Varying an antibody Fv against a DUF5082 domain-containing protein

The surface this antibody covered was mostly helical: a patch rich in leucine and proline near the target's C-terminus, bordered by a loop and by polar side chains from the N-terminal helix. The target was a DUF5082 domain-containing protein from Actinomycetes. All structures and binding outcomes described here came from computation, and none was measured.

Target: MHEQRILAQIRELEGVVHRLERVRDAVGEVDVQRLEDAGAGHWAGQRRVAFKTVFDEARSSHARISSEIGDAIGDCKSKQRALAGSINPLEHPLLSAEAYLIALN

Starting antibody: VH: QVQLQQSGPRLVRPSQTLSLTCAISGDSVSSQPVAWSWIRQSPSRGLEWLGRTLYHQQWLNDYAVSVKSRITVNPDTSRNQFTLQLNSVTPEDTALYYCARFLLLSFAFDIWGQGTLVTVSS VL: QSALTQPASVSGSPGQSITISCTGTSSDFVNSNDVSWYQQHPDKAPKVLLYEVSRRASGVSSRFSGSKSGNTASLTISGLQAEDQADYHCSSRDEDSNPVFGGGTKLTVL

Computed backbone of the complex, before any changes:
């Protein structure tokens, strides 16, 4: 049935969301600030400025990666909501309810 | 604690309408994500799901094909209950009738009413 | 509706394990994890034991376990006790996402 395939797609996207959440958690365990702090007292003068520039760039890249993962999760959830909305609730009340339950979670 | 209390007549004549009520305490008939269901049991057919009402964007119903032409399940939000009406009954509708709460997440009936034995006889 | 087939009866002695089968023939059953099991004592309403094949409902003993392989779901009761004597019903989703029940199994504890 076409509507059952829509629900299956929503469930597949939920699996992708859970995998992305695990990646986001792993990325969040990287503490760029602690690495910068560990190195800050080792360098002086122009070398300290160069060292900080490298860690400022690492901090920016880390934040961008984290944001891109969050954007990907948001895209999956938006697709789930669009798919849930394509199920006619008058014809398929339970499948529609199940789809929205996943999509809005 | 959620409880379902059934009421209604136990004897119905053929061709008449069977009407049962299920009163809900500890939950709301408009709760989500649940469906409010009627199930009957007889020695010859076992447990047989009859239909449900649920609130999802609006009040919606599903009915078993075997009874779809004769059944109505209605919520009553003011009394926090739901009803079964089964028209044009025959002796084959003699059964023990249960209301039950259906959890969409579990696809299972977690709370059942006490049961009402309805006899259809002349 | 006997879309799901259960044995009419099974028996066992206290302390033993028994298994009750629930067999469906549709591809919807084979591909579904929406299997639930209900215990029904005489003159009582059914009570949910398991859902999603193997998940125990709140307050249900770990002596009750479930599995599914291909077209057959199974309820296993270990450490059989006198109070386990009851009827057992399986349920699943049909092609219209409506619940269907097996014919029921009477468990006798000898």

Numbering runs sequentially along each chain, without an antibody scheme. Antibody residues are marked VH or VL, and unmarked residues belong to the target.

In the starting model, CDR-H3 gathered around Leu94, Ala97 and Leu101, CDR-H2 reached from Pro89 to Tyr100, and CDR-L3 met Gln4 and Glu98. Each variant made one swap in the parent sequence, meaning the best design up to that point.

1. VL Ser97Arg was likely a large setback for binding. The CDR-L3 serine had only grazed Gln4, Leu94 and Leu95, and with arginine the antibody could not be placed reliably on the target. A long, charged side chain may have been hard to fit beside two leucines.

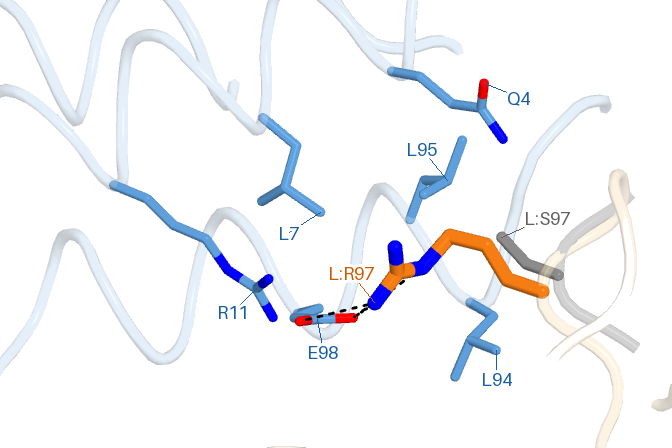
VL Ser97Arg, with the old side chain in gray, the new one in orange, and target residues including Gln4, Leu94 and Leu95 in blue. These views use one predicted model apiece and draw its polar contacts as dashes; a bond that most other predictions lack is treated as absent in the text.

2. With VH Arg52Met in place, predicted binding stayed level. Both side chains rested against Leu94 from CDR-H2, suggesting that this contact did not need a charge. VH Phe102 and VH Leu104 lost their contacts with Leu94, and the latter also left Ala97, at no evident cost. Arginine stayed.

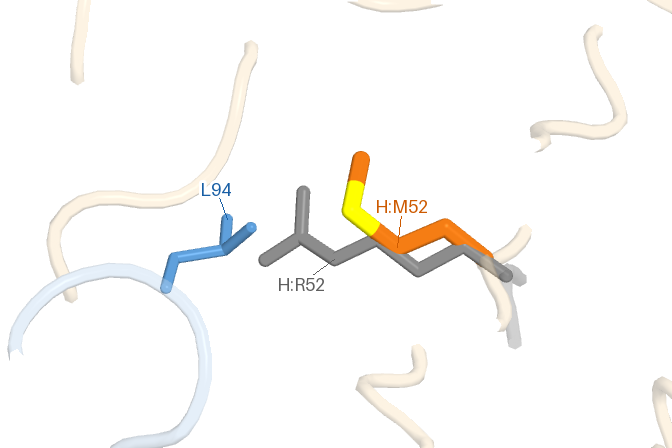
VH Arg52Met beside the target's Leu94.

3. With VH Leu60Ile, modelled binding to the target was weaker than for the parent sequence. This CDR-H2 leucine had covered Pro89, Leu90 and Pro93, where a loop met a helix. Isoleucine branches closer to the backbone and may have fitted poorly, but there was no dependable pose to inspect.

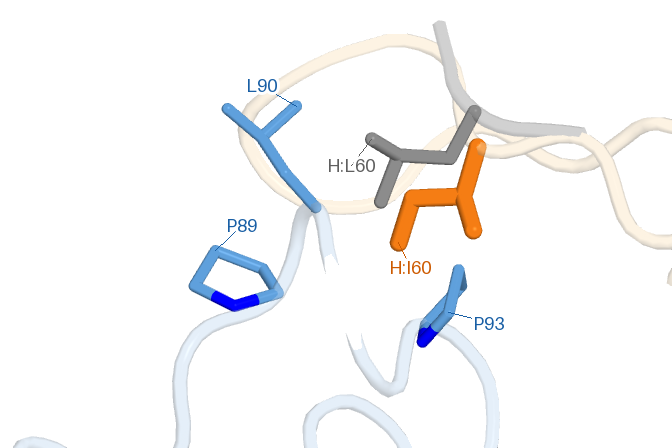
VH Leu60Ile laid onto the earlier design's pose, with target Pro89, Leu90 and Pro93.

4. With VL Ser97Ala, the antibody was predicted to outperform the parent sequence. Where serine had brushed Leu94 and Leu95, alanine settled against both. Hydrogen bonds also appeared from VL Asp28 to Gln4 and from VL Asp96 to His92. Shedding a hydroxyl while staying small probably suited these greasy neighbors. The swap was carried forward.

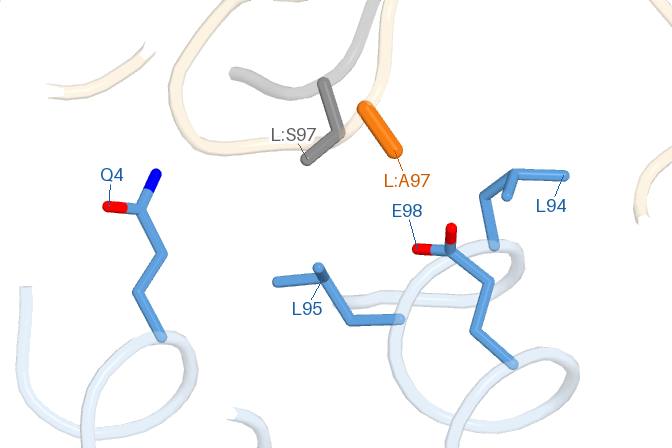
VL Ser97Ala among target Gln4, Leu94, Leu95 and Glu98.

5. VH Gln57Phe was likely a wash. The CDR-H2 glutamine had skimmed Pro89 and Tyr100, whereas phenylalanine leaned against Tyr100. Aromatic rings often pair well, but this pairing brought no computed advantage and was not kept.

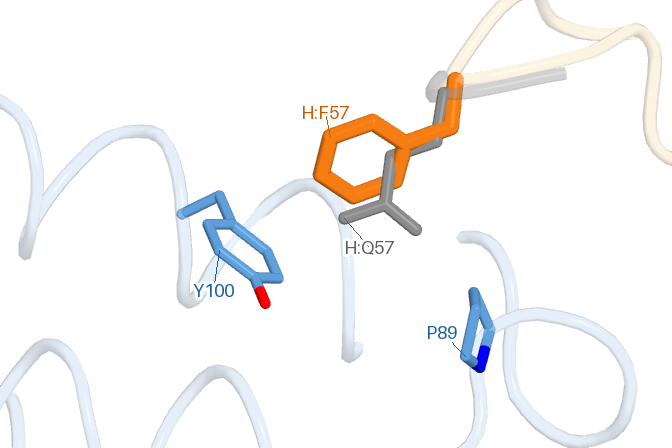
VH Gln57Phe with target Pro89 and Tyr100.

6. With VL Glu95Ser in place, predicted binding fell. The CDR-L3 glutamate had lain against Met1, while serine made a backbone hydrogen bond to Gln4. Both hydrogen bonds gained in variant 4 vanished, as did the contact between VL Ala97 and Leu94. The cost may have come from rearranging this particular set of VL contacts, more than from any need for glutamate.

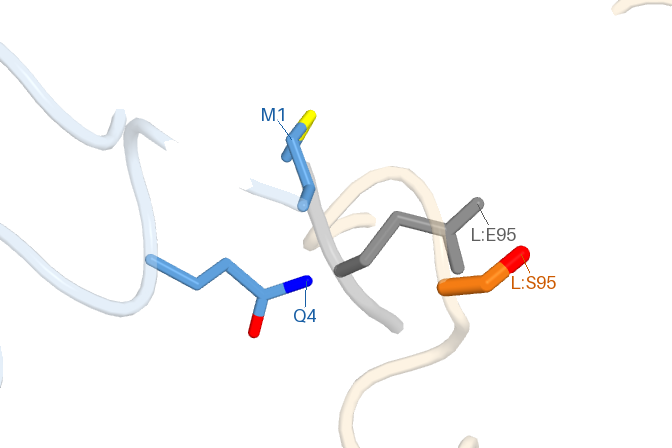
VL Glu95Ser near target Met1 and Gln4.

7. With VH Leu60Trp, computed binding was weaker than for the parent sequence. The antibody took a different pose, in which tryptophan met Pro93, Leu94 and Ala97 and gave up leucine's contacts with Pro89 and Leu90. The double ring was plausibly too large for the original seat beside the loop.

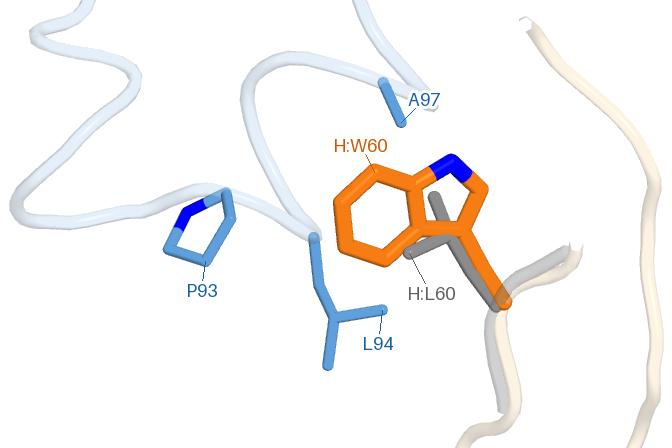
VH Leu60Trp with target Pro93, Leu94 and Ala97, the old binder laid onto the new pose.

8. With VH Leu60Ile, now alongside VL Ala97, the antibody was expected to underperform the parent sequence. Of leucine's partners, isoleucine kept only Pro93, and the pose shifted. VH His56 lost its hydrogen bonds to Ser96 and Ala97 and met Leu101, VH Leu54 reached Leu94, and VH Leu104 made a backbone hydrogen bond to Arg11. Since the two isomers are alike in size, leucine's shape seemed to matter.

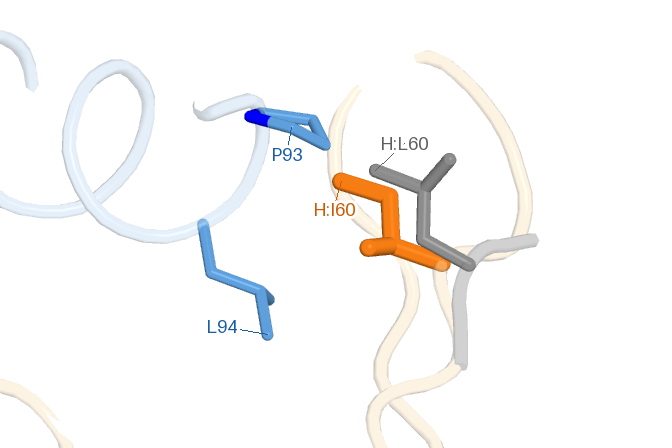
VH Leu60Ile with target Pro93 and Leu94, the old binder laid onto the new pose.

9. VH Leu104Ile was a predicted improvement. This CDR-H3 position kept Leu94 and Leu101 and traded Ala97 for Glu98. VH Leu54 gained a contact with Pro93 and VL Asp94 a backbone hydrogen bond to Gln4, although the hydrogen bonds from variant 4 disappeared and VL Ala97 drew away from Leu94. Isoleucine perhaps seated the antibody better along the helix. This variant became the parent sequence.

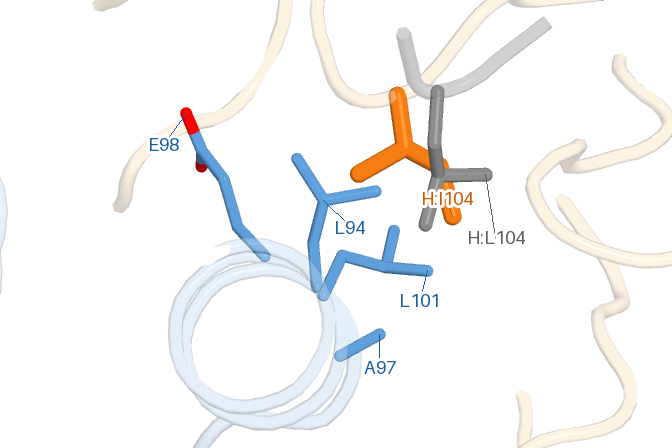
VH Leu104Ile facing target Leu94, Ala97, Glu98 and Leu101.

10. With VL Glu95Ser in the new parent sequence, modelled binding stayed level. This time glutamate already made a backbone hydrogen bond to Gln4, and serine preserved it. The contrast with variant 6 suggested that a swap's cost depended on the contacts around it. Glutamate remained.

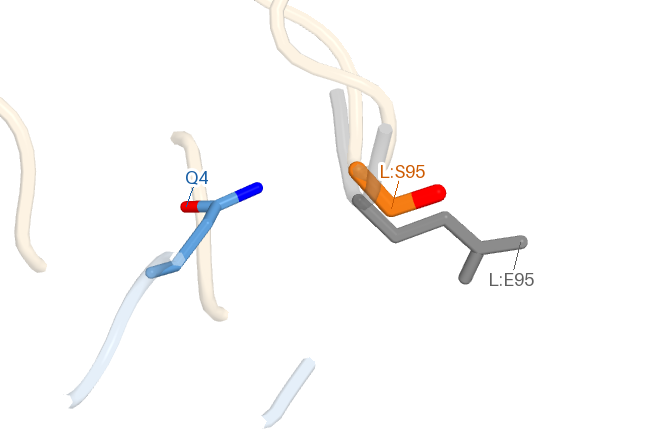
VL Glu95Ser beside the target's Gln4.

11. With VH Gln58Tyr, predicted binding was about the same as for the parent sequence. Tyrosine turned a glancing CDR-H2 contact with Leu90 into a fuller one. VL Asp34 also formed a salt bridge with Arg11, and VL Ala97 returned to Leu94. The contacts did not explain the lack of benefit, and the swap was left behind.

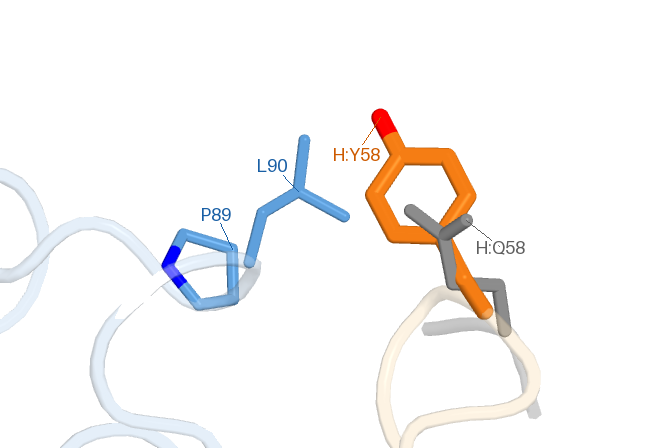
VH Gln58Tyr near target Pro89 and Leu90.

12. With VH His56Phe, the antibody was computed to underperform the parent sequence. The CDR-H2 histidine had nestled against Ser96, Ala97 and Tyr100, hydrogen bonding to Ser96 and the Ala97 backbone. Phenylalanine touched Ala97, Tyr100 and Leu101 but could make neither bond. VL Ala97 reached Gln4, while VH Leu54 lost Pro93 and VH Leu60 lost Leu90, hinting that the larger ring unsettled CDR-H2.

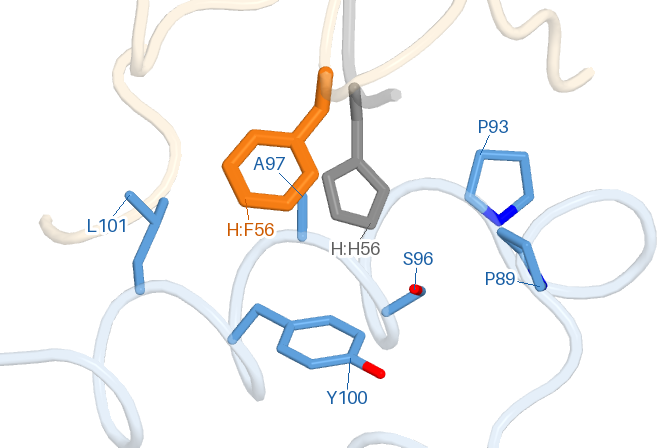
VH His56Phe with target residues including Ser96, Ala97, Tyr100 and Leu101.

13. VH Pro33Gly came out as a likely improvement. The CDR-H1 proline had pressed on Leu101, which glycine scarcely reached, so the contacts did not account for the gain. A freer backbone may have helped the loop settle. Glycine joined the parent sequence.

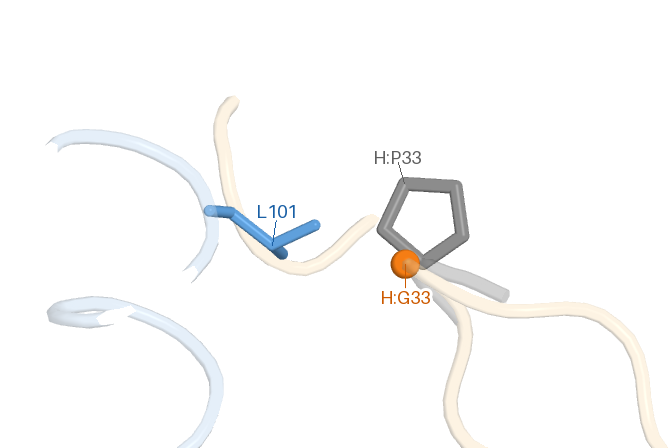
VH Pro33Gly beside the target's Leu101.

14. With VL Val30Ala in place, expected binding held level. Neither residue made lasting contact with the target from this CDR-L1 position, which probably explained why trimming the side chain mattered so little. Valine stayed.

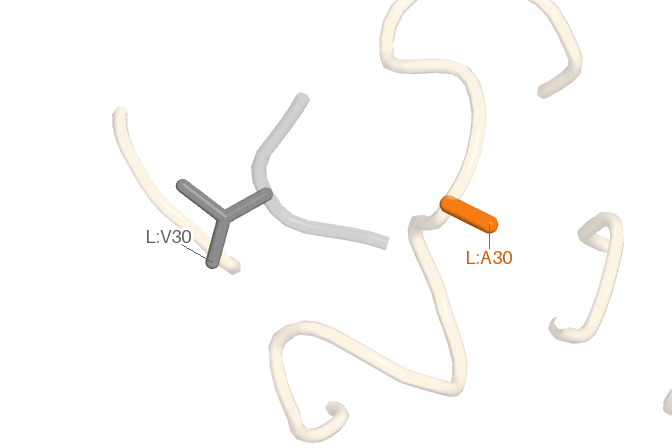
VL Val30Ala, with the old binder laid onto the new pose and no target residue close enough to draw.

15. With the reversal VH Ile104Leu, predicted binding was weaker than for the parent sequence. Leucine touched Ala97 as well as Leu94, Glu98 and Leu101, but VH Leu54 lost Pro93 and VH His56 lost its bond to the Ala97 backbone. Together with variant 9, this suggested that overall fit counted for more than the reach of one side chain.

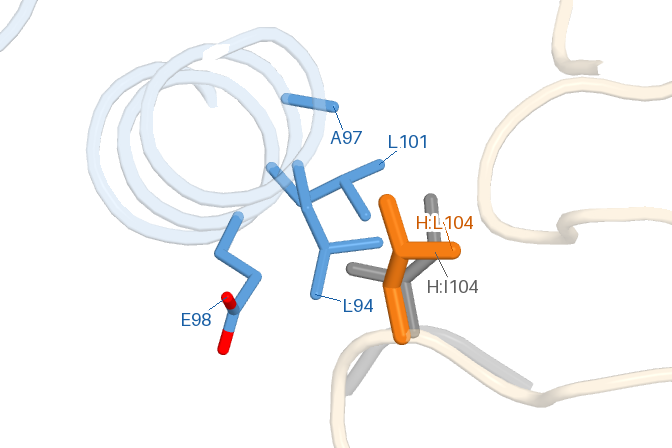
VH Ile104Leu facing target Leu94, Ala97, Glu98 and Leu101.

16. With VH His56Tyr, the antibody was predicted to underperform the parent sequence. Tyrosine stayed against Ala97 and Tyr100 but left Ser96, and its hydroxyl replaced neither of histidine's hydrogen bonds. As with phenylalanine, a larger ring seemed ill suited to this spot on the helix.

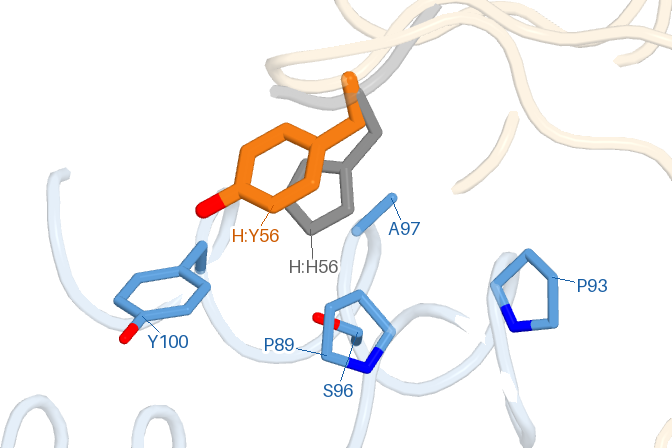
VH His56Tyr with target residues including Ser96, Ala97 and Tyr100.

17. VL Glu95Leu was likely a wash. The backbone hydrogen bond to Gln4 survived the change from a charged side chain to a greasy one. In this setting the position appeared to work mainly through its backbone, and the parent sequence was unchanged.

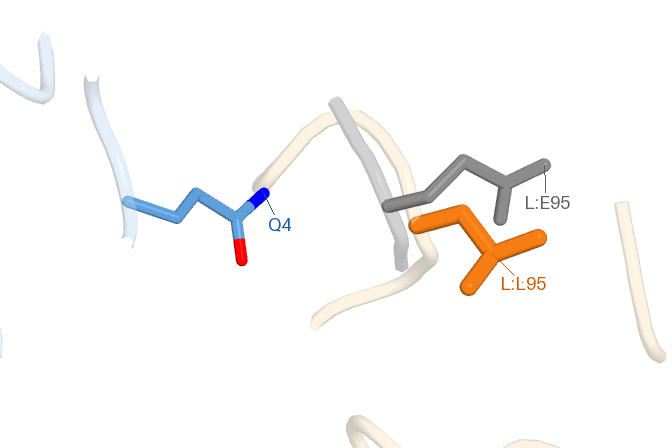
VL Glu95Leu beside the target's Gln4.

18. With VH His56Ser in place, computed binding stayed level. Serine touched only Ala97 and made neither hydrogen bond. VH Gln57 picked up Tyr100, VL Asp28 bonded to Gln4, and VL Asp34 no longer sat near the like-charged Glu98, while VH Leu54 lost Pro93 and VH Phe107 lost Leu94. Histidine's bonds thus seemed dispensable when a small replacement let other contacts compensate. Histidine was retained.

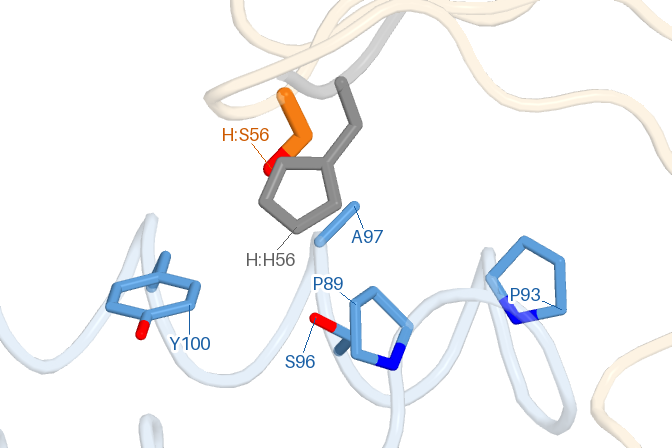
VH His56Ser with target residues including Pro93, Ser96, Ala97 and Tyr100.

The best design overall was variant 13, which combined VL Ser97Ala, VH Leu104Ile and VH Pro33Gly. It was predicted to bind far better than the starting antibody, with moderate confidence in the modelled interface.

Final antibody: VH: QVQLQQSGPRLVRPSQTLSLTCAISGDSVSSQGVAWSWIRQSPSRGLEWLGRTLYHQQWLNDYAVSVKSRITVNPDTSRNQFTLQLNSVTPEDTALYYCARFLILSFAFDIWGQGTLVTVSS VL: QSALTQPASVSGSPGQSITISCTGTSSDFVNSNDVSWYQQHPDKAPKVLLYEVSRRASGVSSRFSGSKSGNTASLTISGLQAEDQADYHCSSRDEDANPVFGGGTKLTVL

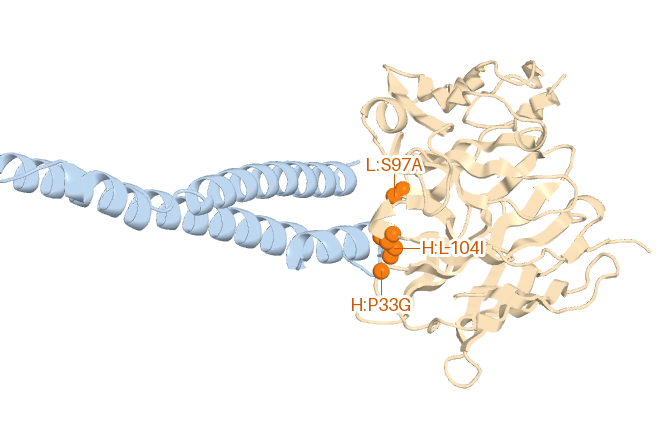
The whole final complex, with the target in pale blue, the antibody in pale orange and the side chains that differ from the start as orange spheres.

The predictions favored a closely shaped hydrophobic cover for the helical patch. VH Arg52, VH Phe102, VH Ile104 and VH Phe107 surrounded Leu94, VH Leu105 covered Leu101 and Ile102, and VH Leu54, VH Leu60 and VH Asp62 met Pro93. Branching mattered: isoleucine was preferred at VH 104, but leucine at VH 60, where it also reached Pro89 and Leu90. Small residues did best at VL 97 (alanine) and VH 33 (glycine), and VH 56 accepted a compact polar residue, either histidine or serine.

At the polar edge, VL Arg93 paired with Glu98, while VL Asp94 and VL Glu95 made backbone hydrogen bonds to Gln4. The side chain at VL 95 mattered little once VH Ile104 was present. The predictions argued against arginine at VL 97, isoleucine or tryptophan at VH 60, and phenylalanine or tyrosine at VH 56, and they gave no reward for extra aromatic contacts from VH 57 or VH 58.